Engineer: What is the target?

Analyst: It is a tetratricopeptide repeat protein from Dinophyceae, the dinoflagellates, and the sequence may cover only one domain of it. Proteins of this family are built from repeated pairs of helices.
Target sequence: MLYTDYGFTLVALGRFEEAVGPLQQGLTRNAAVPHAQNALGYAFANMQMLQEAQDAFAQGLEYDPENPLIWSNLAVVWMAAGAFQQAAQGLEKALALETGP

Engineer: The starting design is an antibody Fv, with VH and VL written as separate chains and each numbered sequentially from its first residue.
Starting design: VH: DVQLQESGPSLVKPSQTLSLTCSVTGDSITNQYWSWIRKFPGNRLEYMGFVSYKGKTYYNPSLKSRISITRDTSKNQYYLDLNSVTTEDTATYYCANLNLEYWGQGTLVTVSA VL: DIVLTQSPATLSVTPGNSVSLSCRASQSVIIFLHWYQQKSHESPRLLIKYGDKLESGIPSRFSGSGSGTDFTLSINSVETEDFGMYFCQQSFDTPYTFGGGTKLEIK

Engineer: Where on the target does it sit?

Analyst: Mostly on helices, plus a loop stretch of Asp64, Pro65 and Glu66, with Ala32 in another loop. The surface is mixed. Target Leu61, Trp71, Leu74 and Trp78 offer greasy, partly aromatic ground. Target Asp55, Glu62, Asp64 and Glu66 are acidic, and Lys93 is basic. VL covers the tryptophans and Lys93, while VH covers the loop around Pro65. Everything here, structures and outcomes alike, is computed by a prediction model; no experiment has tested it.

Engineer: Step 1 is VH p.Tyr53Gln, in CDR-H2. How does this mutation fare?

Analyst: It is predicted to be beneficial, so it becomes the parent. Tyr53 only grazes target Tyr63 and Asp64, and Gln53 does the same. The aromatic ring is evidently not needed here, but the contacts don't show where the gain comes from.

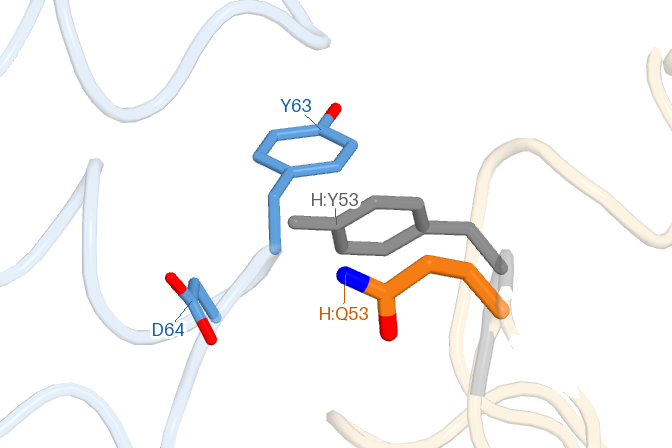
VH p.Tyr53Gln near target Tyr63 and Asp64, with the old side chain in gray, the new one in orange and the target's residues in blue. The close-ups each come from a single predicted structure, whose polar contacts are dashed; the description keeps to bonds found in a majority of the models.

Engineer: Step 2 changes both chains: VH p.Tyr33Phe in CDR-H1 + VL p.Ile30Pro in CDR-L1.

Analyst: The pair is predicted to diminish binding, and the parent stays. In the parent, VH Tyr33 lies against target Pro65 and hydrogen-bonds to target Glu66. Phe33 still covers Pro65 and also reaches target Tyr63, but without a hydroxyl it cannot keep the hydrogen bond. VL Pro30 holds the same neighbors as Ile30: target Trp78, Gln86 and Gln89. The lost hydrogen bond may contribute, though the two mutations can't be separated.

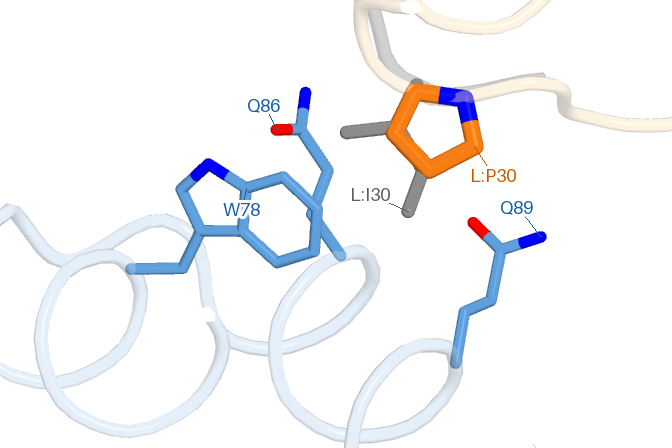
VL p.Ile30Pro beside target Trp78, Gln86 and Gln89.

Engineer: Step 3 is VL p.Ile31Leu + VL p.Phe32Met, neighbors in CDR-L1.

Analyst: This scores far below the parent, which is kept. In the parent, Ile31 sits against target Gln54, and Phe32 fills a patch formed by target Leu61, Trp71 and Trp78. With both changed, the model no longer settles on a reliable placement, so there are no new contacts to read. Losing the aromatic ring beside two tryptophans is a plausible cause, but this step cannot say which mutation matters more.

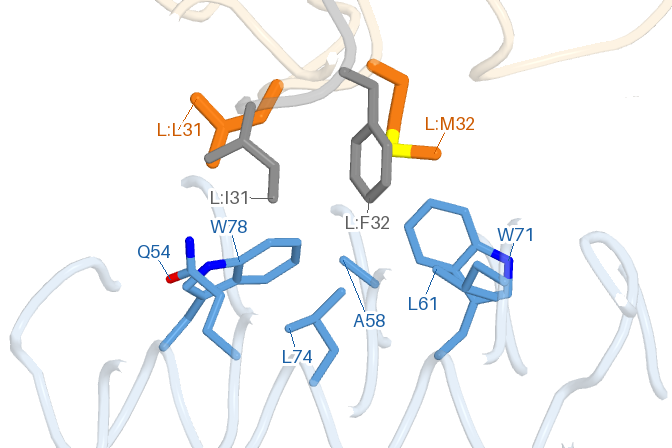
VL p.Ile31Leu and p.Phe32Met, with target Gln54, Ala58, Leu61, Trp71, Leu74 and Trp78.

Engineer: Step 4 is VL p.Tyr50Ser, in CDR-L2.

Analyst: It is computed to be unfavorable, and the parent stands. Tyr50 lies over target Ala58 and Glu62, and its side chain hydrogen-bonds to both the backbone of Ala58 and Glu62. Ser50 just skims those two residues. Elsewhere, VL Lys49 leans on Glu62, VH Tyr33 trades its hydrogen bond with target Glu66 for one with target Asp64, and VH Gln32 leaves target Tyr63. The likely reason is size: serine is too short to replace what tyrosine does.

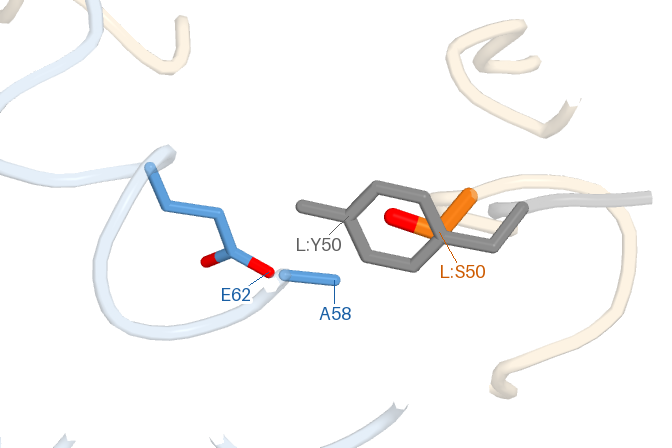
VL p.Tyr50Ser over target Ala58 and Glu62.

Engineer: Step 5 pairs VH p.Asn99Ser in CDR-H3 + VL p.Tyr96Thr in CDR-L3.

Analyst: Together they score below the parent, so neither is carried forward. VH Asn99 both touches and hydrogen-bonds to target Glu62; Ser99 keeps the touch but not the hydrogen bond. VL Tyr96 has only a marginal contact with target Pro65, and Thr96 has no steady one. The lost hydrogen bond is the clearer change, but the pair leaves the blame shared.

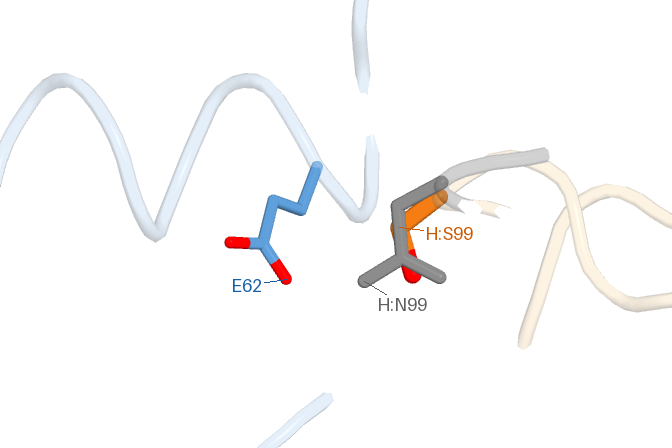
VH p.Asn99Ser at target Glu62.

Engineer: Step 6 is VH p.Asn31Tyr in CDR-H1 + VL p.Ile30Val in CDR-L1.

Analyst: The combination is predicted to be deleterious, and the parent is unchanged. The contacts hardly explain it. VH Tyr31 brushes target Ala32 and Tyr63 just as Asn31 does, and VL Val30 keeps Ile30's place against target Trp78, Gln86 and Gln89. Valine is slightly smaller, but nothing here shows that this is the cause.

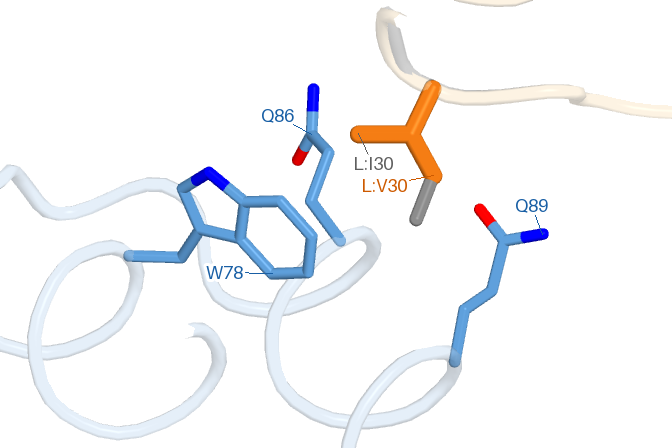
VL p.Ile30Val beside target Trp78, Gln86 and Gln89.

Engineer: Step 7 returns to VH position 33, now with p.Tyr33Val alone.

Analyst: This one scores above the parent and replaces it. Tyr33 gives up its contact with target Pro65 and its hydrogen bond to target Glu66, while Val33 rests on target Tyr63. Around it, VH Phe50 moves onto Pro65, the side chain of VH Gln53 hydrogen-bonds to the backbone of target Ala32, and VH Leu98 adds target Glu62 to its contacts. A reasonable inference is that a smaller side chain makes room for its neighbors, which more than repays the lost hydrogen bond.

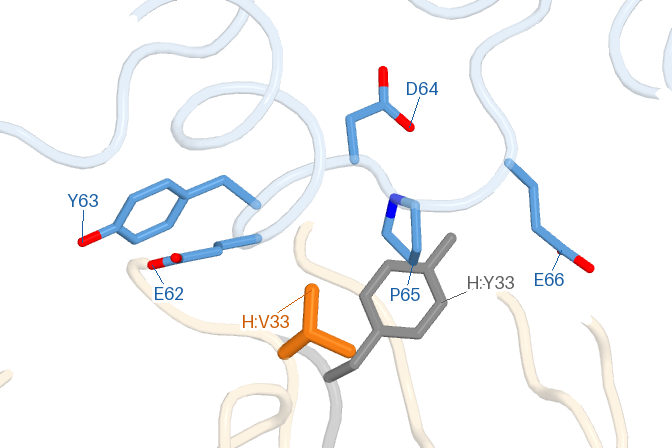
VH p.Tyr33Val, with target Glu62, Tyr63, Asp64, Pro65 and Glu66.

Engineer: Step 8 is VL p.Asp93Pro, in CDR-L3.

Analyst: It is predicted to diminish binding severely, and the parent stays. Asp93 forms a salt bridge with target Lys93. Proline has no charge to offer that lysine, and the model finds no dependable placement for the variant. Losing the charge pair is the likeliest reason.

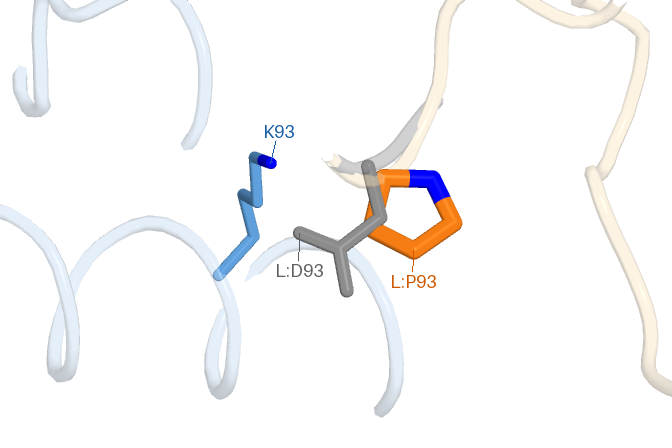
VL p.Asp93Pro near target Lys93, with the variant laid onto the earlier design's pose.

Engineer: Step 9 is VH p.Leu98Pro, in CDR-H3.

Analyst: It is computed to be unfavorable, so Leu98 remains. In the parent, Leu98 nestles against target Glu62 and Pro65; Pro98 makes no lasting contact with the target. VH Gln53 picks up target Tyr63, but VH Lys56 loses its salt bridge with target Glu66. The simplest reading is that proline fails to restore leucine's greasy contact.

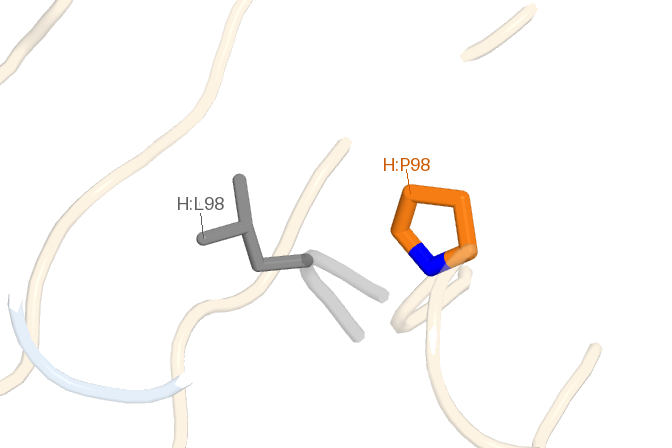
VH p.Leu98Pro, with the old binder laid onto the new pose and no target residue close enough to be drawn.

Engineer: Step 10 puts a charge at the same place: VH p.Leu98Glu + VL p.Thr94Tyr in CDR-L3.

Analyst: The pair scores far below the parent, which is retained. VH Glu98 stays against target Glu62 but leaves target Pro65. VL Thr94 merely grazes target Lys93, whereas Tyr94 settles on Pro65. Placing one acid against another is an obvious suspect, although the VL mutation may share the cost.

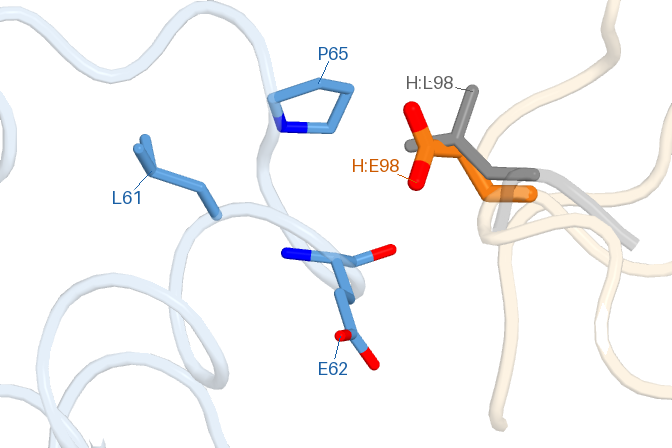
VH p.Leu98Glu near target Leu61, Glu62 and Pro65.

Engineer: Step 11 is VH p.Val33Arg. With so much acid nearby, does a positive charge help?

Analyst: No, it is predicted to be strongly deleterious, and Val33 stays in the parent. Val33 sits on target Tyr63; Arg33 lies on target Pro65 instead, and no salt bridge appears. VH Phe50 loses Pro65, and the side chain of VH Gln53 switches its hydrogen bond from the backbone of target Ala32 to that of Tyr63. The long side chain seems to displace its neighbors without using its charge.

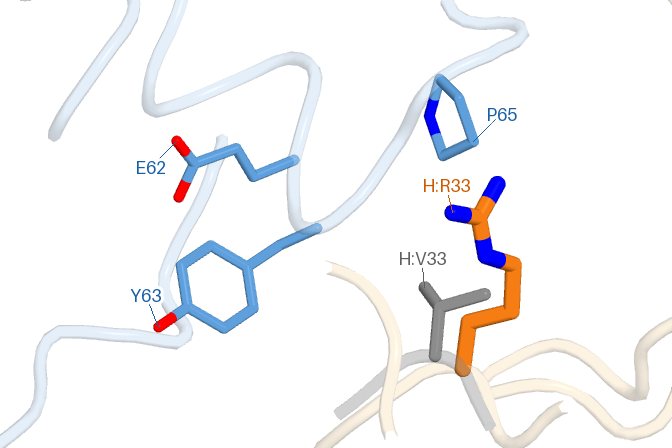
VH p.Val33Arg, with target Glu62, Tyr63 and Pro65.

Engineer: Step 12 is VH p.Ser52Asp + VH p.Tyr58Arg, both in CDR-H2.

Analyst: The pair is predicted to boost binding and becomes the parent. Neither Ser52 nor Tyr58 has a steady contact with the target. Arg58 forms a salt bridge with target Glu66, a sensible match of opposite charges. Asp52 ends up close to target Asp64, a like charge that would not be expected to help by itself. The two were never tried apart, so the gain belongs to the pair.

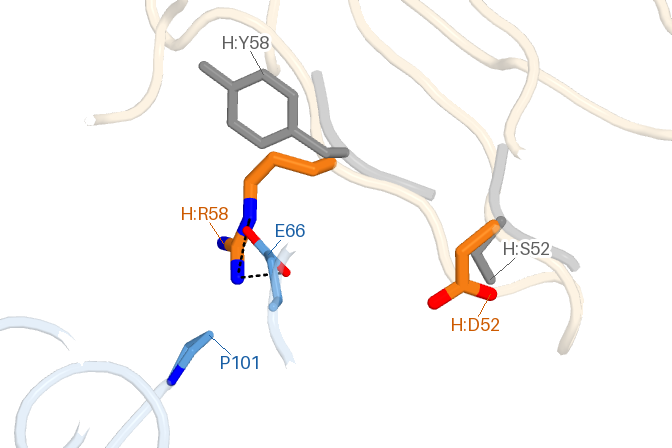
VH p.Ser52Asp and p.Tyr58Arg, with target Glu66 and Pro101.

Engineer: Step 13 is VL p.Phe32Ala, which tests that CDR-L1 position by itself.

Analyst: It scores far below the parent, so Phe32 is kept. Phe32 covers target Leu61, Trp71 and Trp78, and Ala32 has no steady contact with the target at all. VL Ile31 shifts onto Trp78, but VH Phe50 leaves target Glu66 and VL Tyr50 loses its hydrogen bond to target Glu62. Alanine is probably too small to fill the patch.

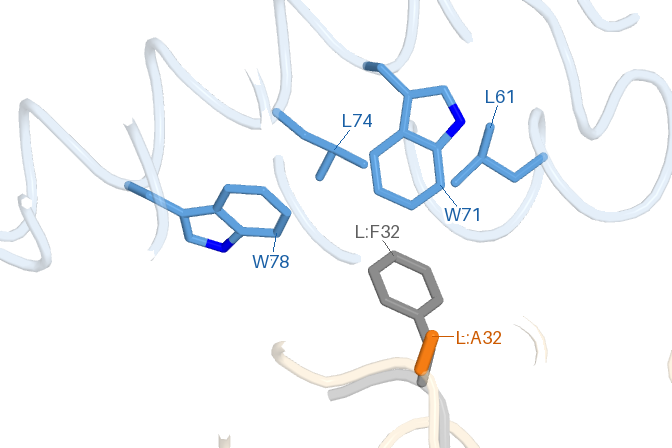
VL p.Phe32Ala, with target Leu61, Trp71, Leu74 and Trp78.

Engineer: Step 14 is VL p.Phe32Met, this time without a change at position 31.

Analyst: It is predicted to be deleterious, though less drastically than alanine, and the parent holds. Met32 keeps target Trp71 but gives up Leu61 and Trp78. Methionine is greasy and fairly large, so what it lacks is probably the aromatic ring.

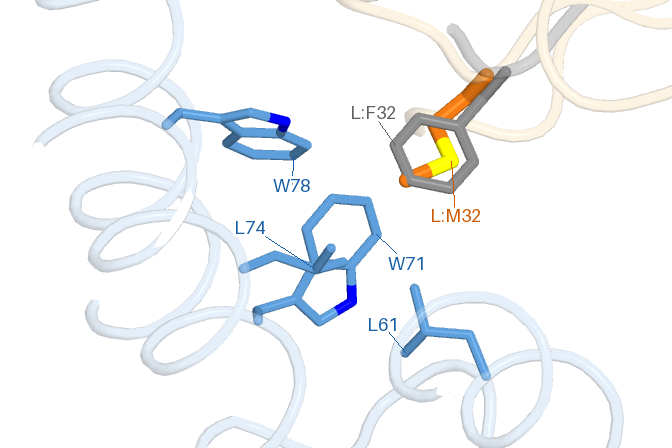
VL p.Phe32Met, with target Leu61, Trp71, Leu74 and Trp78.

Engineer: Step 15 is VH p.Asn99Arg, in CDR-H3.

Analyst: It is predicted to be neutral, so the parent is not replaced. Asn99 hydrogen-bonds to target Glu62; Arg99 forms a salt bridge with it. At the same time, VL Lys49 loses its own salt bridge with Glu62. One positive charge seems to take over from another, which would fit the absence of a gain.

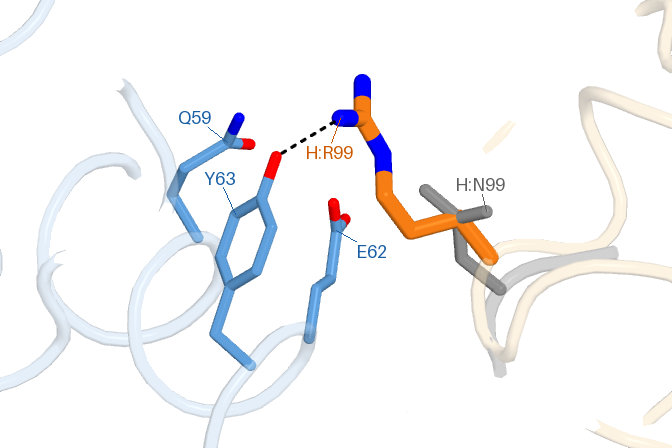
VH p.Asn99Arg, with target Gln59, Glu62 and Tyr63.

Engineer: Step 16 combines VH p.Leu98Glu + VL p.Phe32Tyr.

Analyst: This is computed to be highly unfavorable, and both parent residues stay. The model cannot place the variant reliably, so the fate of Leu98's contacts with target Glu62 and Pro65, or of Phe32's with Leu61, Trp71 and Trp78, can't be traced. An acid facing Glu62 is again a likely problem. Whether Tyr32 would be tolerated alone remains open.

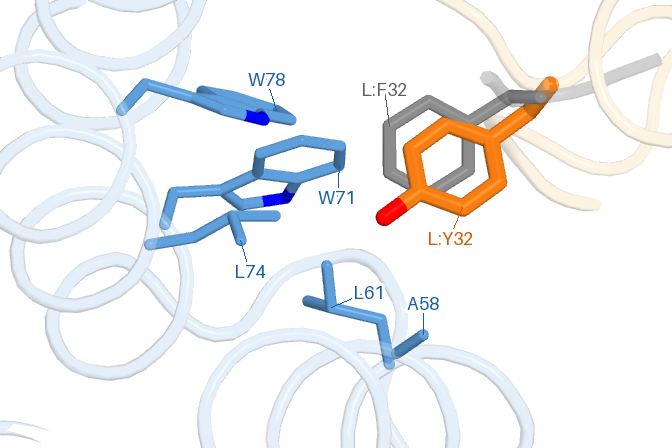
VL p.Phe32Tyr, with target Ala58, Leu61, Trp71, Leu74 and Trp78.

Engineer: Step 17 is VH p.Arg58Asn.

Analyst: It is predicted to be neutral, and the parent keeps Arg58. Arg58 has a salt bridge with target Glu66, while Asn58 has a hydrogen bond to the same residue. A polar partner for Glu66 appears to be enough, with or without a full charge.

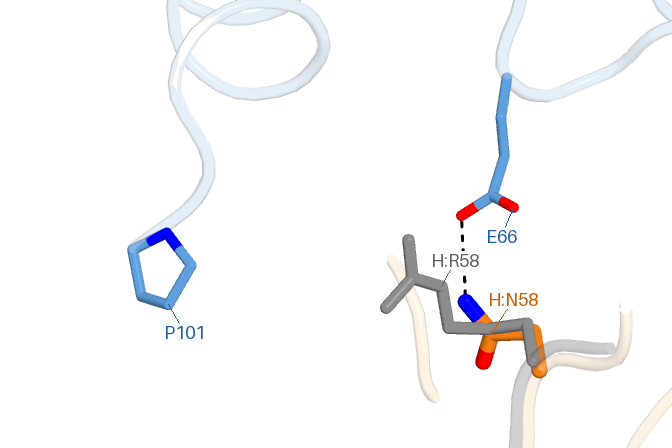
VH p.Arg58Asn, with target Glu66 and Pro101.

Engineer: Which design is the overall best?

Analyst: The parent from step 12. It carries VH p.Tyr33Val + p.Ser52Asp + p.Tyr53Gln + p.Tyr58Arg, with VL unchanged, and it scores far above the starting design.
Final design: VH: DVQLQESGPSLVKPSQTLSLTCSVTGDSITNQVWSWIRKFPGNRLEYMGFVDQKGKTRYNPSLKSRISITRDTSKNQYYLDLNSVTTEDTATYYCANLNLEYWGQGTLVTVSA VL: DIVLTQSPATLSVTPGNSVSLSCRASQSVIIFLHWYQQKSHESPRLLIKYGDKLESGIPSRFSGSGSGTDFTLSINSVETEDFGMYFCQQSFDTPYTFGGGTKLEIK

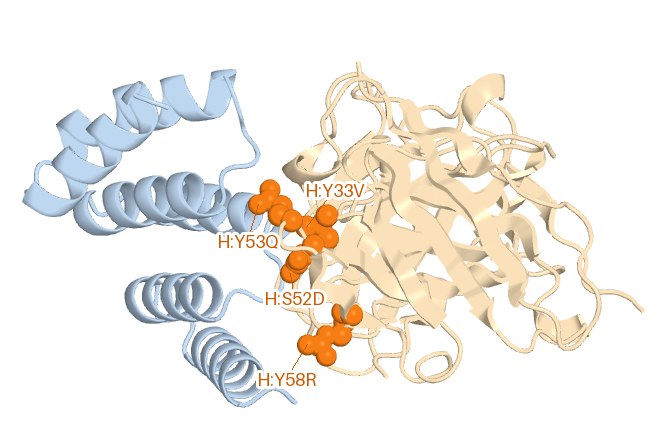
The whole final complex, with the target in pale blue, the binder in pale orange and the side chains that differ from the start as orange spheres.

Engineer: So what does this target want from a binder?

Analyst: The predictions favor a VL that stays largely as it is. Position 32 needs a large aromatic side chain against target Leu61, Trp71 and Trp78: alanine costs a great deal and methionine less, while tyrosine is untested alone. Position 50 wants tyrosine, which can both cover and hydrogen-bond around target Ala58 and Glu62. Position 93 wants an acid for target Lys93, and proline there is very costly. At position 30, proline and valine both appear only in losing pairs, so isoleucine is simply the safer choice.

Engineer: And VH?

Analyst: Position 33 favors a small, greasy residue on target Tyr63. Arginine fares far worse, and phenylalanine loses, though only as part of a pair. Position 98 favors leucine against target Glu62 and Pro65. Proline is worse there, and glutamate appears in two very poor pairs, so acid facing Glu62 is best avoided. Position 99 needs a polar partner for Glu62: asparagine and arginine come out level, and serine loses in a pair. Position 58 can serve target Glu66 with arginine or asparagine. At position 53, glutamine is preferred to tyrosine. Asp52 is harder to judge, since it comes only with Arg58 and sits near target Asp64.

Engineer: Is there a general lesson?

Analyst: Match the surface patch by patch: aromatic bulk on the tryptophans, polar or basic groups by the target's acids, and an acid by its lysine. But a nearby opposite charge is not enough, as Arg33 shows; the side chain also has to leave its neighbors in place. All of this is what the model favors, and whether any of these designs really binds is unknown.